A tyrosine near the end of a helix stood out in the binding site on RecX, a regulatory protein from Cytophagales, offering both an aromatic ring to pack against and a hydroxyl for hydrogen bonding. A 71-residue minibinder met this site with its second and third helices. All structures and outcomes described here were computed, and none was measured.

Target sequence: MKSFLLKAAQFCVYQERTQQEVRDKLYSWGASTDEVEEVIAYLITENYLNESRFAKQFAGGKFRVKRWGRRKIRYELKGKGLSDRCIEEGMAEIPDDDYQEVILELIDKQREKLKSETNPLVRQKKMVDHLVNKGFEPDLVLDLIKKGRP

Starting binder: MKLSFEELMAIAEPLVEQALKEGNREAFEEIMAKFLEYLMENGFSKEEHDEFRELMNKYAKKLDELEEEKE

Backbone model:
């Protein structure tokens, strides 16, 4: 029990973890179900494990570093077993102004890349598809393509 | 002997920084584990545990970045 607790705390200190990751790790070390739940409760109580904090760091990191849109970030967080509440708390780390600016930067890059595409409808579709594939909302992307920079 | 949180960090940080300078992940993990064990055994506050976690996580990220730069 105490050796599982120390190892699990180390696992969380090194990197933010989801509850599912910690459970899987504890089981892999041979912990019983009762031991797993006791360790998880301790880690949550002492704030070593916090899924809202995980979501905030994940969302901020993926947006800032990988330039993922909200739809992709939400999809990945849901796949990691986080609740909708934790996911939305994490999404709050992405300021709307920053989000719109990244979309505009990506649009500008795509316009430059697609200069040789002479059909304007094909050009717009390629731009929208690129940004939607990165997880940006189609209606927002279209709106920003049409309105341009504020 | 029970160190204050400030004294403990004053000992831990230079050791961690040296491990990062050397790119020595094993040393970093050993230092972190030893100081975490001290925190867990000696009645430090939830806030102090949280501060330790945040600081060690920041160093861990920095070590990961340095390893990626070498490759």
């Amino acid at each position: 029990m105490k050796s599982f607790l120390l190892k699990a705390a180390q696992f969380c200190v090194y990197q933010e973890r989801t509850q599912q990751e910690v459970r899987d790790k504890l089981y892999s070390w041979g912990a019983s179900t009762d031991e797993v739940e006791e360790v998880i409760a301790y880690l949550i109580t002492e704030n070593y494990l916090n899924e809202s904090r995980f979501a905030k760091q994940f969302a901020g990191g993926k947006f800032r570093v990988k330039r993922w849109g909200r739809r992709k970030i939400r999809y990945e967080l849901k796949g990691k077993g986080l609740s909708d509440r934790c996911i939305e708390e994490g999404m709050a780390e992405i300021p709307d102004d920053d989000y719109q600016e990244v979309i505009l930067e990506l649009i500008d890059k795509q316009r430059e890349k697609l200069k040789s595409e002479t059909n304007p409808l094909v050009r717009q579709k390629k731009m929208v598809d690129h940004l939607v594939n990165k997880g940006f909302e189609p209606d927002l992307v279209l709106d920003l393509i049409k309105k341009g920079r504020p | 002997m029970k160190l204050s949180f400030e004294e403990l960090m004053a000992i831990a940080e230079p050791l961690v920084e040296q491990a990062l300078k050397e790119g020595n992940r094993e040393a970093f993990e050993e230092i972190m584990a030893k100081f975490l064990e001290y925190l867990m055994e000696n009645g430090f506050s939830k806030e102090e545990h949280d501060e330790f976690r945040e600081l060690m996580n920041k160093y861990a990220k920095k070590l990961d970045e340095l390893e990626e730069e070498k490759e």

That tyrosine, the target's Y14, lay beside V13 on a helical face running back through Q10, A9 and L6. The target's E16, N47 and Y48 lay nearby. Each variant was made from, and compared with, the reference, meaning the best design so far. Substitutions always refer to the binder.

## Variant 1: position 49

H to A at position 49 came out behind the starting design in the prediction. The histidine had packed against the target's Y48 and hydrogen-bonded to it. Alanine's methyl group can replace neither the ring nor its polar nitrogens, which probably explains the setback, though the model could not place this variant reliably.

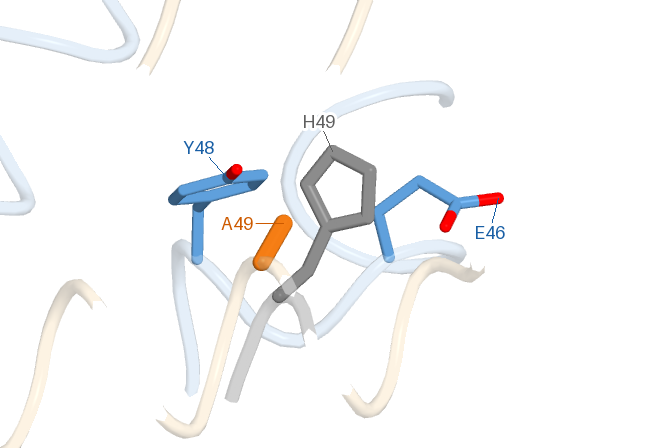
H to A at position 49 beside target E46 and Y48, with the variant laid onto the reference pose (old side chain gray, new one orange, target residues blue). Dashes in these pictures mark polar contacts in a single prediction; the text counts only contacts that most of the models share.

## Variant 2: position 52

F to Y at position 52 was predicted to impair binding. The phenylalanine had only grazed the target's V13, and the variant had no dependable pose. The added hydroxyl may have been awkward in nonpolar surroundings, but so faint a contact explains little.

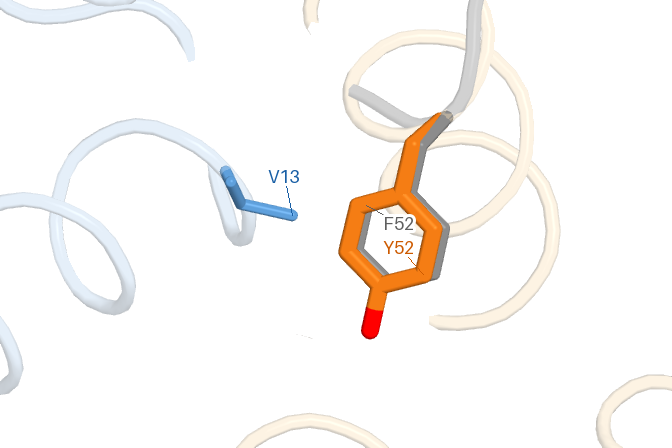
F to Y at position 52, near target V13.

## Variant 3: position 32

M to S at position 32 left the prediction essentially unchanged. Methionine had rested on the target's V13 and Y14, so its bulk seemed dispensable, although the serine's placement was uncertain. The starting design remained the reference.

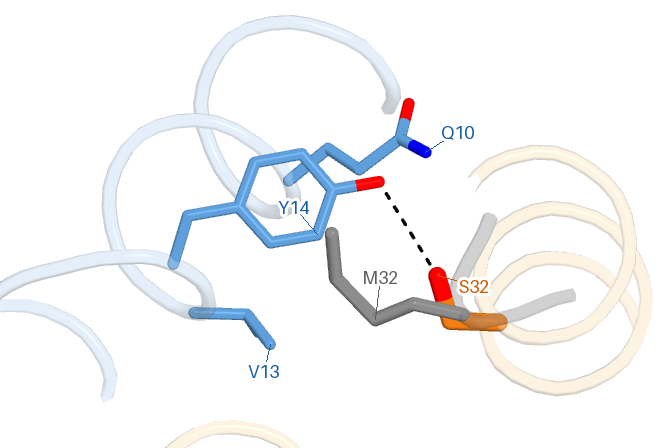
M to S at position 32, with target Q10, V13 and Y14.

## Variant 4: positions 33, 37 and 52

A to G at position 33, E to P at position 37 and F to I at position 52 together made binding less likely, by the model. The binder's A33 had lain against the target's Q10, E37 against L6, and F52 marginally against V13. No trustworthy pose emerged. Glycine loosens helices and proline interrupts their backbone hydrogen bonds, so the second helix may have suffered.

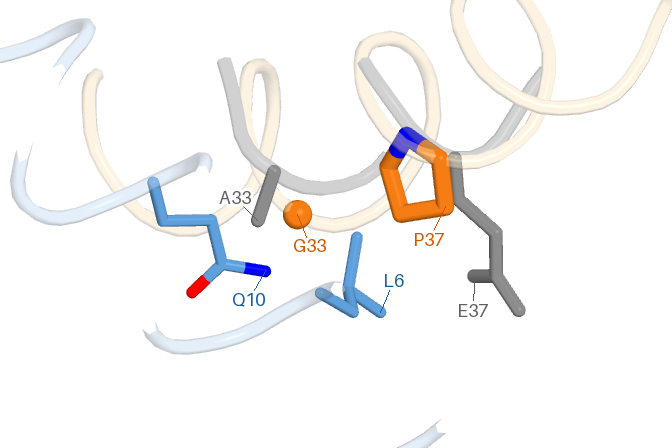
E to P at position 37 and A to G at position 33, laid onto the reference pose near target L6 and Q10.

## Variant 5: position 40

M to I at position 40 was predicted to improve binding, and this variant became the reference. Methionine had reached the target's L5, L6, A9 and Y42, whereas isoleucine touched only L5 and L6.

Elsewhere, the binder's E29 gained a backbone hydrogen bond with the target's Q10, H49 packed on E46, and N57 bonded to the backbone of V13, while A33 eased away from Q10. A shorter side chain that was still hydrophobic may have let the helices settle better along the site.

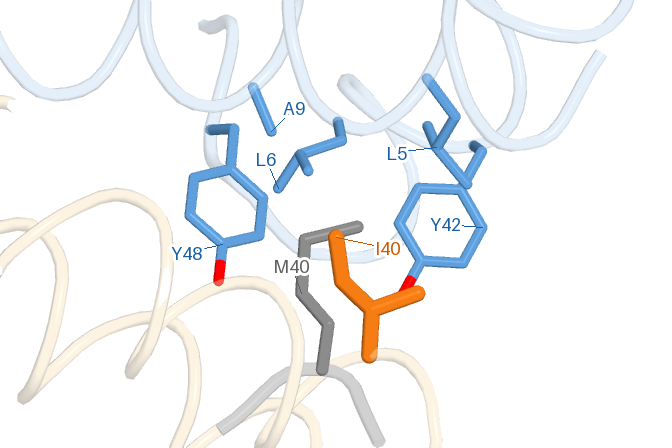
M to I at position 40, among target L5, L6, A9, Y42 and Y48.

## Variant 6: positions 25, 36 and 61

R to I at position 25, L to N at position 36 and K to Y at position 61 came out far behind in the prediction. The binder's R25 had packed on and hydrogen-bonded to the target's Y14, while K61 only brushed the target's Q57. The leucine had nestled among the target's L6, A9, Q10 and Y48. Burying a polar amide there is a plausible cause, but the substitutions were not separated and the pose was unresolved.

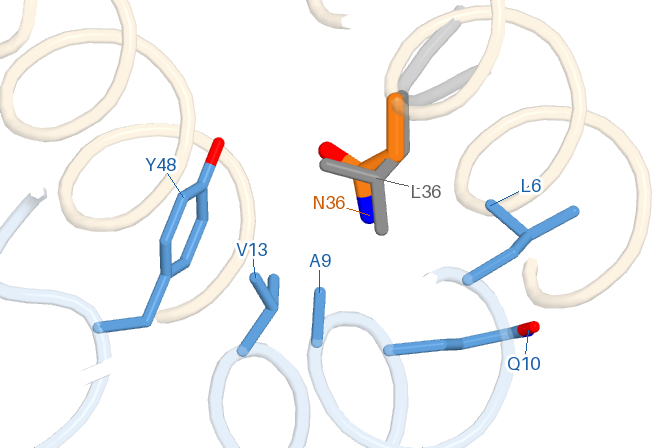
L to N at position 36, laid onto the reference pose among target L6, A9, Q10, V13 and Y48.

## Variant 7: positions 36, 41 and 56

L to K at position 36, E to D at position 41 and M to V at position 56 were predicted to destabilize the complex severely. The model found no convincing arrangement. Lysine brought a charge to the leucine's largely nonpolar seat, aspartate shortened the acid that had paired with the target's K2, and valine had less reach than the methionine that had covered the target's V13. Any of these could have contributed.

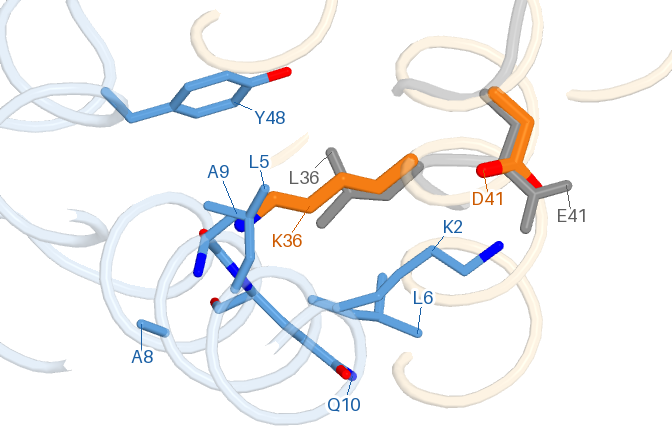
L to K at position 36 and E to D at position 41, laid onto the reference pose near target K2, L6, A9, Q10 and Y48.

## Variant 8: positions 29, 40 and 53

With E to Q at position 29, I to K at position 40 and R to H at position 53, the binder was much less likely to bind, by the model. Its R53 had stretched across the target's V13 and Y48, formed a salt bridge with E16 and bonded to the backbone of N47. Histidine, shorter and mostly neutral, would struggle to do all that.

Lysine also put a charge where isoleucine had met the target's L5 and L6. The binder's E29 had made only a backbone bond with the target's Q10. Without a reliable pose, the causes remained open.

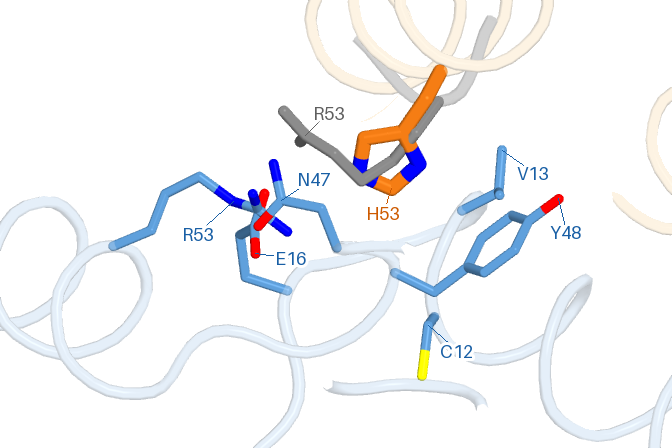
R to H at position 53, with target V13, E16, N47, Y48 and R53.

## Variant 9: position 28

F to E at position 28 was predicted to impair binding sharply. Phenylalanine had packed against the target's Y14, and the glutamate variant could not be positioned with confidence. Since nothing else changed, this pointed directly at position 28: a carboxylate, costly to strip of water, was probably a poor stand-in for an aromatic ring.

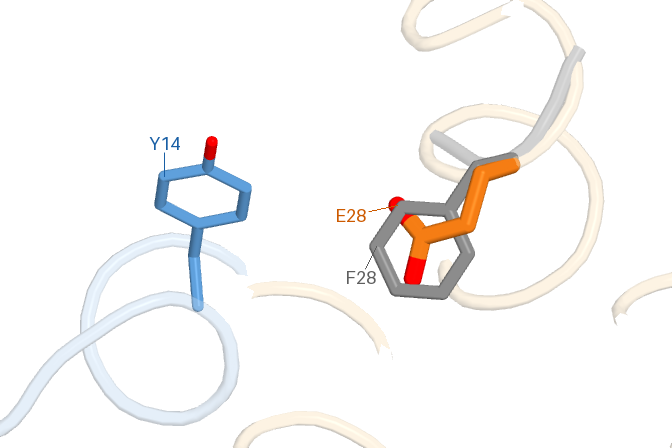
F to E at position 28, laid onto the reference pose beside target Y14.

## Variant 10: positions 50, 57 and 64

D to S at position 50, N to G at position 57 and D to N at position 64 fell far behind the reference in the prediction. All had been hydrogen-bonding positions: the binder's D50 to the target's N47, N57 to the backbone of V13 and Y14, and D64 to Y14. The new pose was uncertain, but disturbing these bonds together, with a glycine loosening the third helix, could account for the drop.

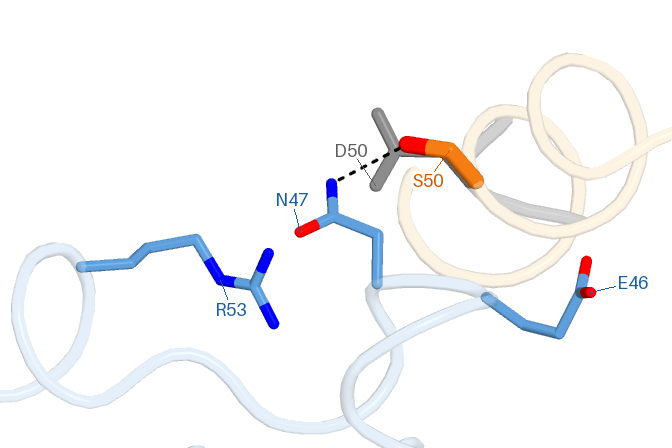
D to S at position 50, near target E46, N47 and R53.

## Variant 11: positions 32, 33 and 57

M to S at position 32, A to S at position 33 and N to Q at position 57 were predicted to stabilize the complex, and all were carried forward. The binder's S32 traded packing on the target's Q10, V13 and Y14 for a hydrogen bond to Q10. Its S33, like the alanine, barely reached the target.

Glutamine, a carbon longer than asparagine, gave up bonds to the target's V13 and Y14 backbone. It bonded instead to E16 and the C12 backbone, and packed on V13 and Q15. The binder's R25 lost its bond to the target's Y14, and E41 its salt bridge with K2. Serine at 32 had been neutral alone in the starting design, so the glutamine's reach is an appealing explanation, though it was never tested separately.

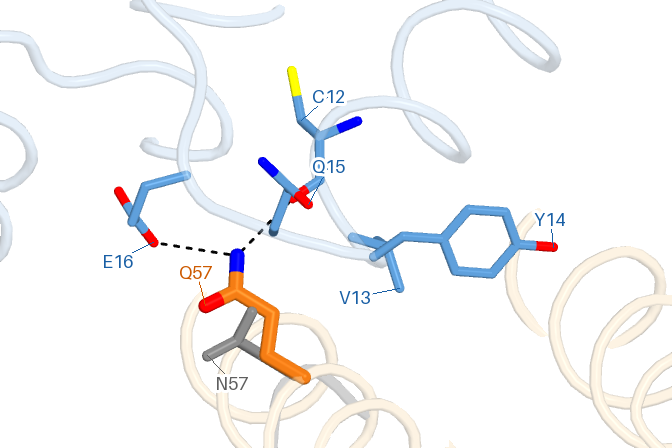
N to Q at position 57, alongside target C12, V13, Y14, Q15 and E16.

## Variant 12: positions 25, 29 and 64

R to K at position 25, E to I at position 29 and D to E at position 64 came out ahead in the prediction, giving a new reference. The binder's R25 and D64 had by then lacked steady target contacts. Now K25 packed on the target's Y14, and the longer E64 both packed on it and hydrogen-bonded to it. Isoleucine kept the glutamate's contact with that tyrosine and extended to the target's Q10.

The binder's S33 also bonded to the target's Q10, and F52 settled onto V13. A snugger enclosure of the tyrosine seems the likeliest shared benefit.

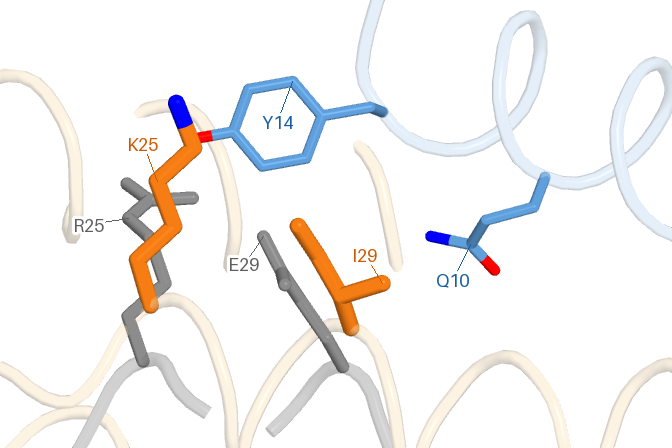
E to I at position 29 and R to K at position 25, with target Q10 and Y14.

## Variant 13: positions 28, 50 and 56

F to V at position 28, D to E at position 50 and M to R at position 56 made binding far less likely, by the model, and left no credible pose. Valine removed the ring that had met the target's Y14, echoing variant 9. Glutamate lengthened an acid that had engaged the target's N47 and R53, and arginine brought charge to the contact with its V13. The individual costs could not be told apart.

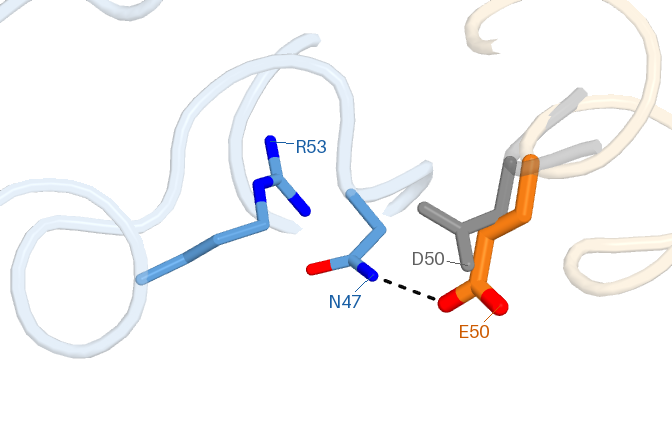
D to E at position 50, beside target N47 and R53.

## Variant 14: position 65

E to A at position 65 made no real difference to predicted binding. Neither side chain touched the target steadily, consistent with a position outside the interface. The reference kept its glutamate.

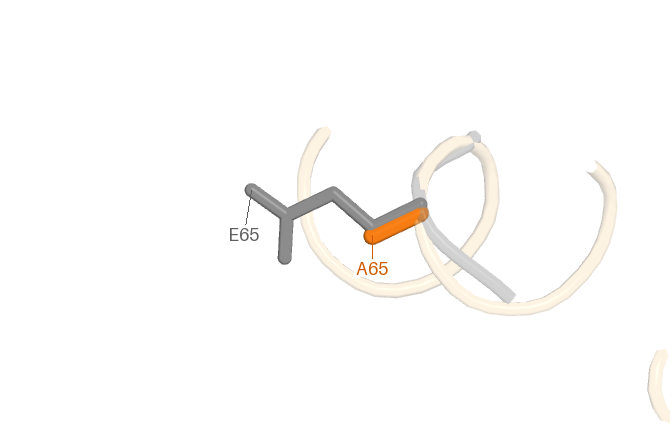
E to A at position 65, with no target residue close enough to draw.

## Variant 15: positions 33, 46 and 64

S to I at position 33, K to N at position 46 and E to P at position 64 were predicted to destabilize the complex greatly. Isoleucine replaced hydrogen bonding to the target's Q10 with packing, and the binder's S32 lost its bond there too. Proline abandoned the target's Y14, while asparagine still lay against E46 as lysine had.

The binder's L36 left the target's L6, though I40 gained Y42, L63 gained Y14 and Q57 made a backbone bond with V13. These additions apparently could not offset the lost contacts and a proline within a helix.

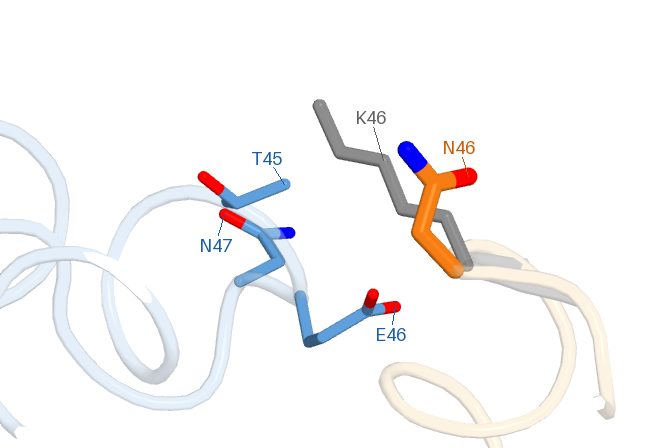
K to N at position 46, near target T45, E46 and N47.

## Variant 16: positions 50, 53 and 60

D to N at position 50, R to L at position 53 and A to V at position 60 came out far behind in the prediction. Asparagine still bonded to the target's N47 but lost the salt bridge with the target's R53. Leucine still packed on the target's V13 and Y48 but lost the E16 salt bridge and the N47 backbone bond. Valine, like alanine, touched the target's Y14.

Packing by the binder's L36 and Q57 also thinned. The lost charge pairs probably mattered, even though removing the binder's R53 relieved its close approach to the target's like-charged R53.

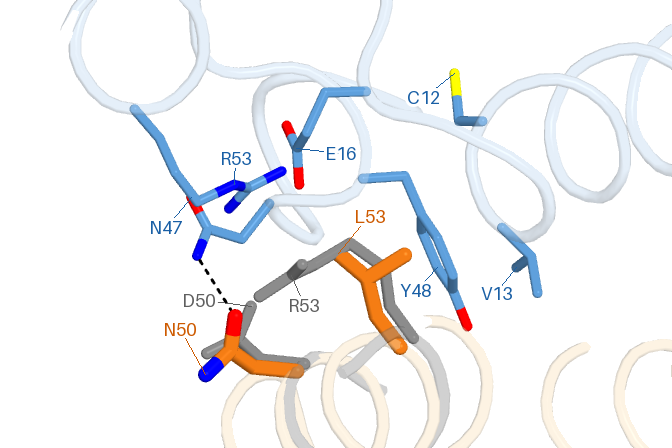
R to L at position 53 and D to N at position 50, with target V13, E16, N47, Y48 and R53.

## What the target wants

The best design was variant 12, which also carried the substitutions of variants 5 and 11. It came out far ahead of the start in the prediction, with a confidently modelled interface.

Final binder: MKLSFEELMAIAEPLVEQALKEGNKEAFIEISSKFLEYLIENGFSKEEHDEFRELMQKYAKKLEELEEEKE

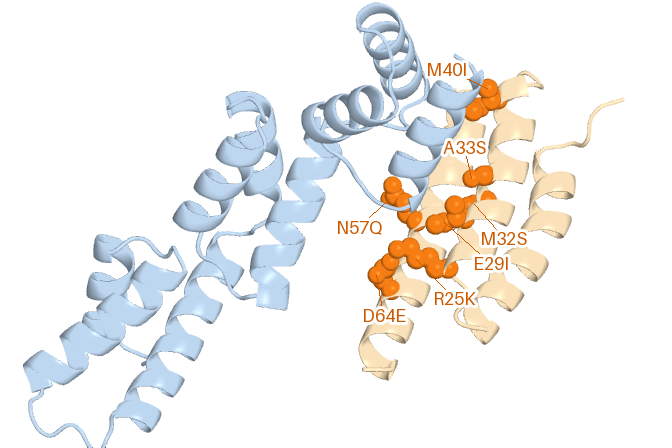
The final complex, with the target pale blue, the binder pale orange and side chains that differ from the start as orange spheres.

The predictions favored enclosing the target's Y14 with an aromatic ring at binder position 28, packing from K25, I29 and A60, and a glutamate at 64 long enough to hydrogen-bond. Along the target's L6 to V13 face, they favored hydrophobic side chains at binder positions 36, 40, 52 and 56, with small hydroxyls at 32 and 33 for the target's Q10.

Around the loops, they favored specific polar partners: the binder's H49 for the target's Y48, D50 for the target's N47 and R53, and the binder's R53 and Q57 for E16 and nearby backbone. Single substitutions supported F28, I40, H49 and F52, while the other preferences rested on combinations.

The predictions argued for avoiding charged or polar groups at the main hydrophobic contacts, proline or glycine in the binding helices, and loss of the charges at binder positions 50 and 53.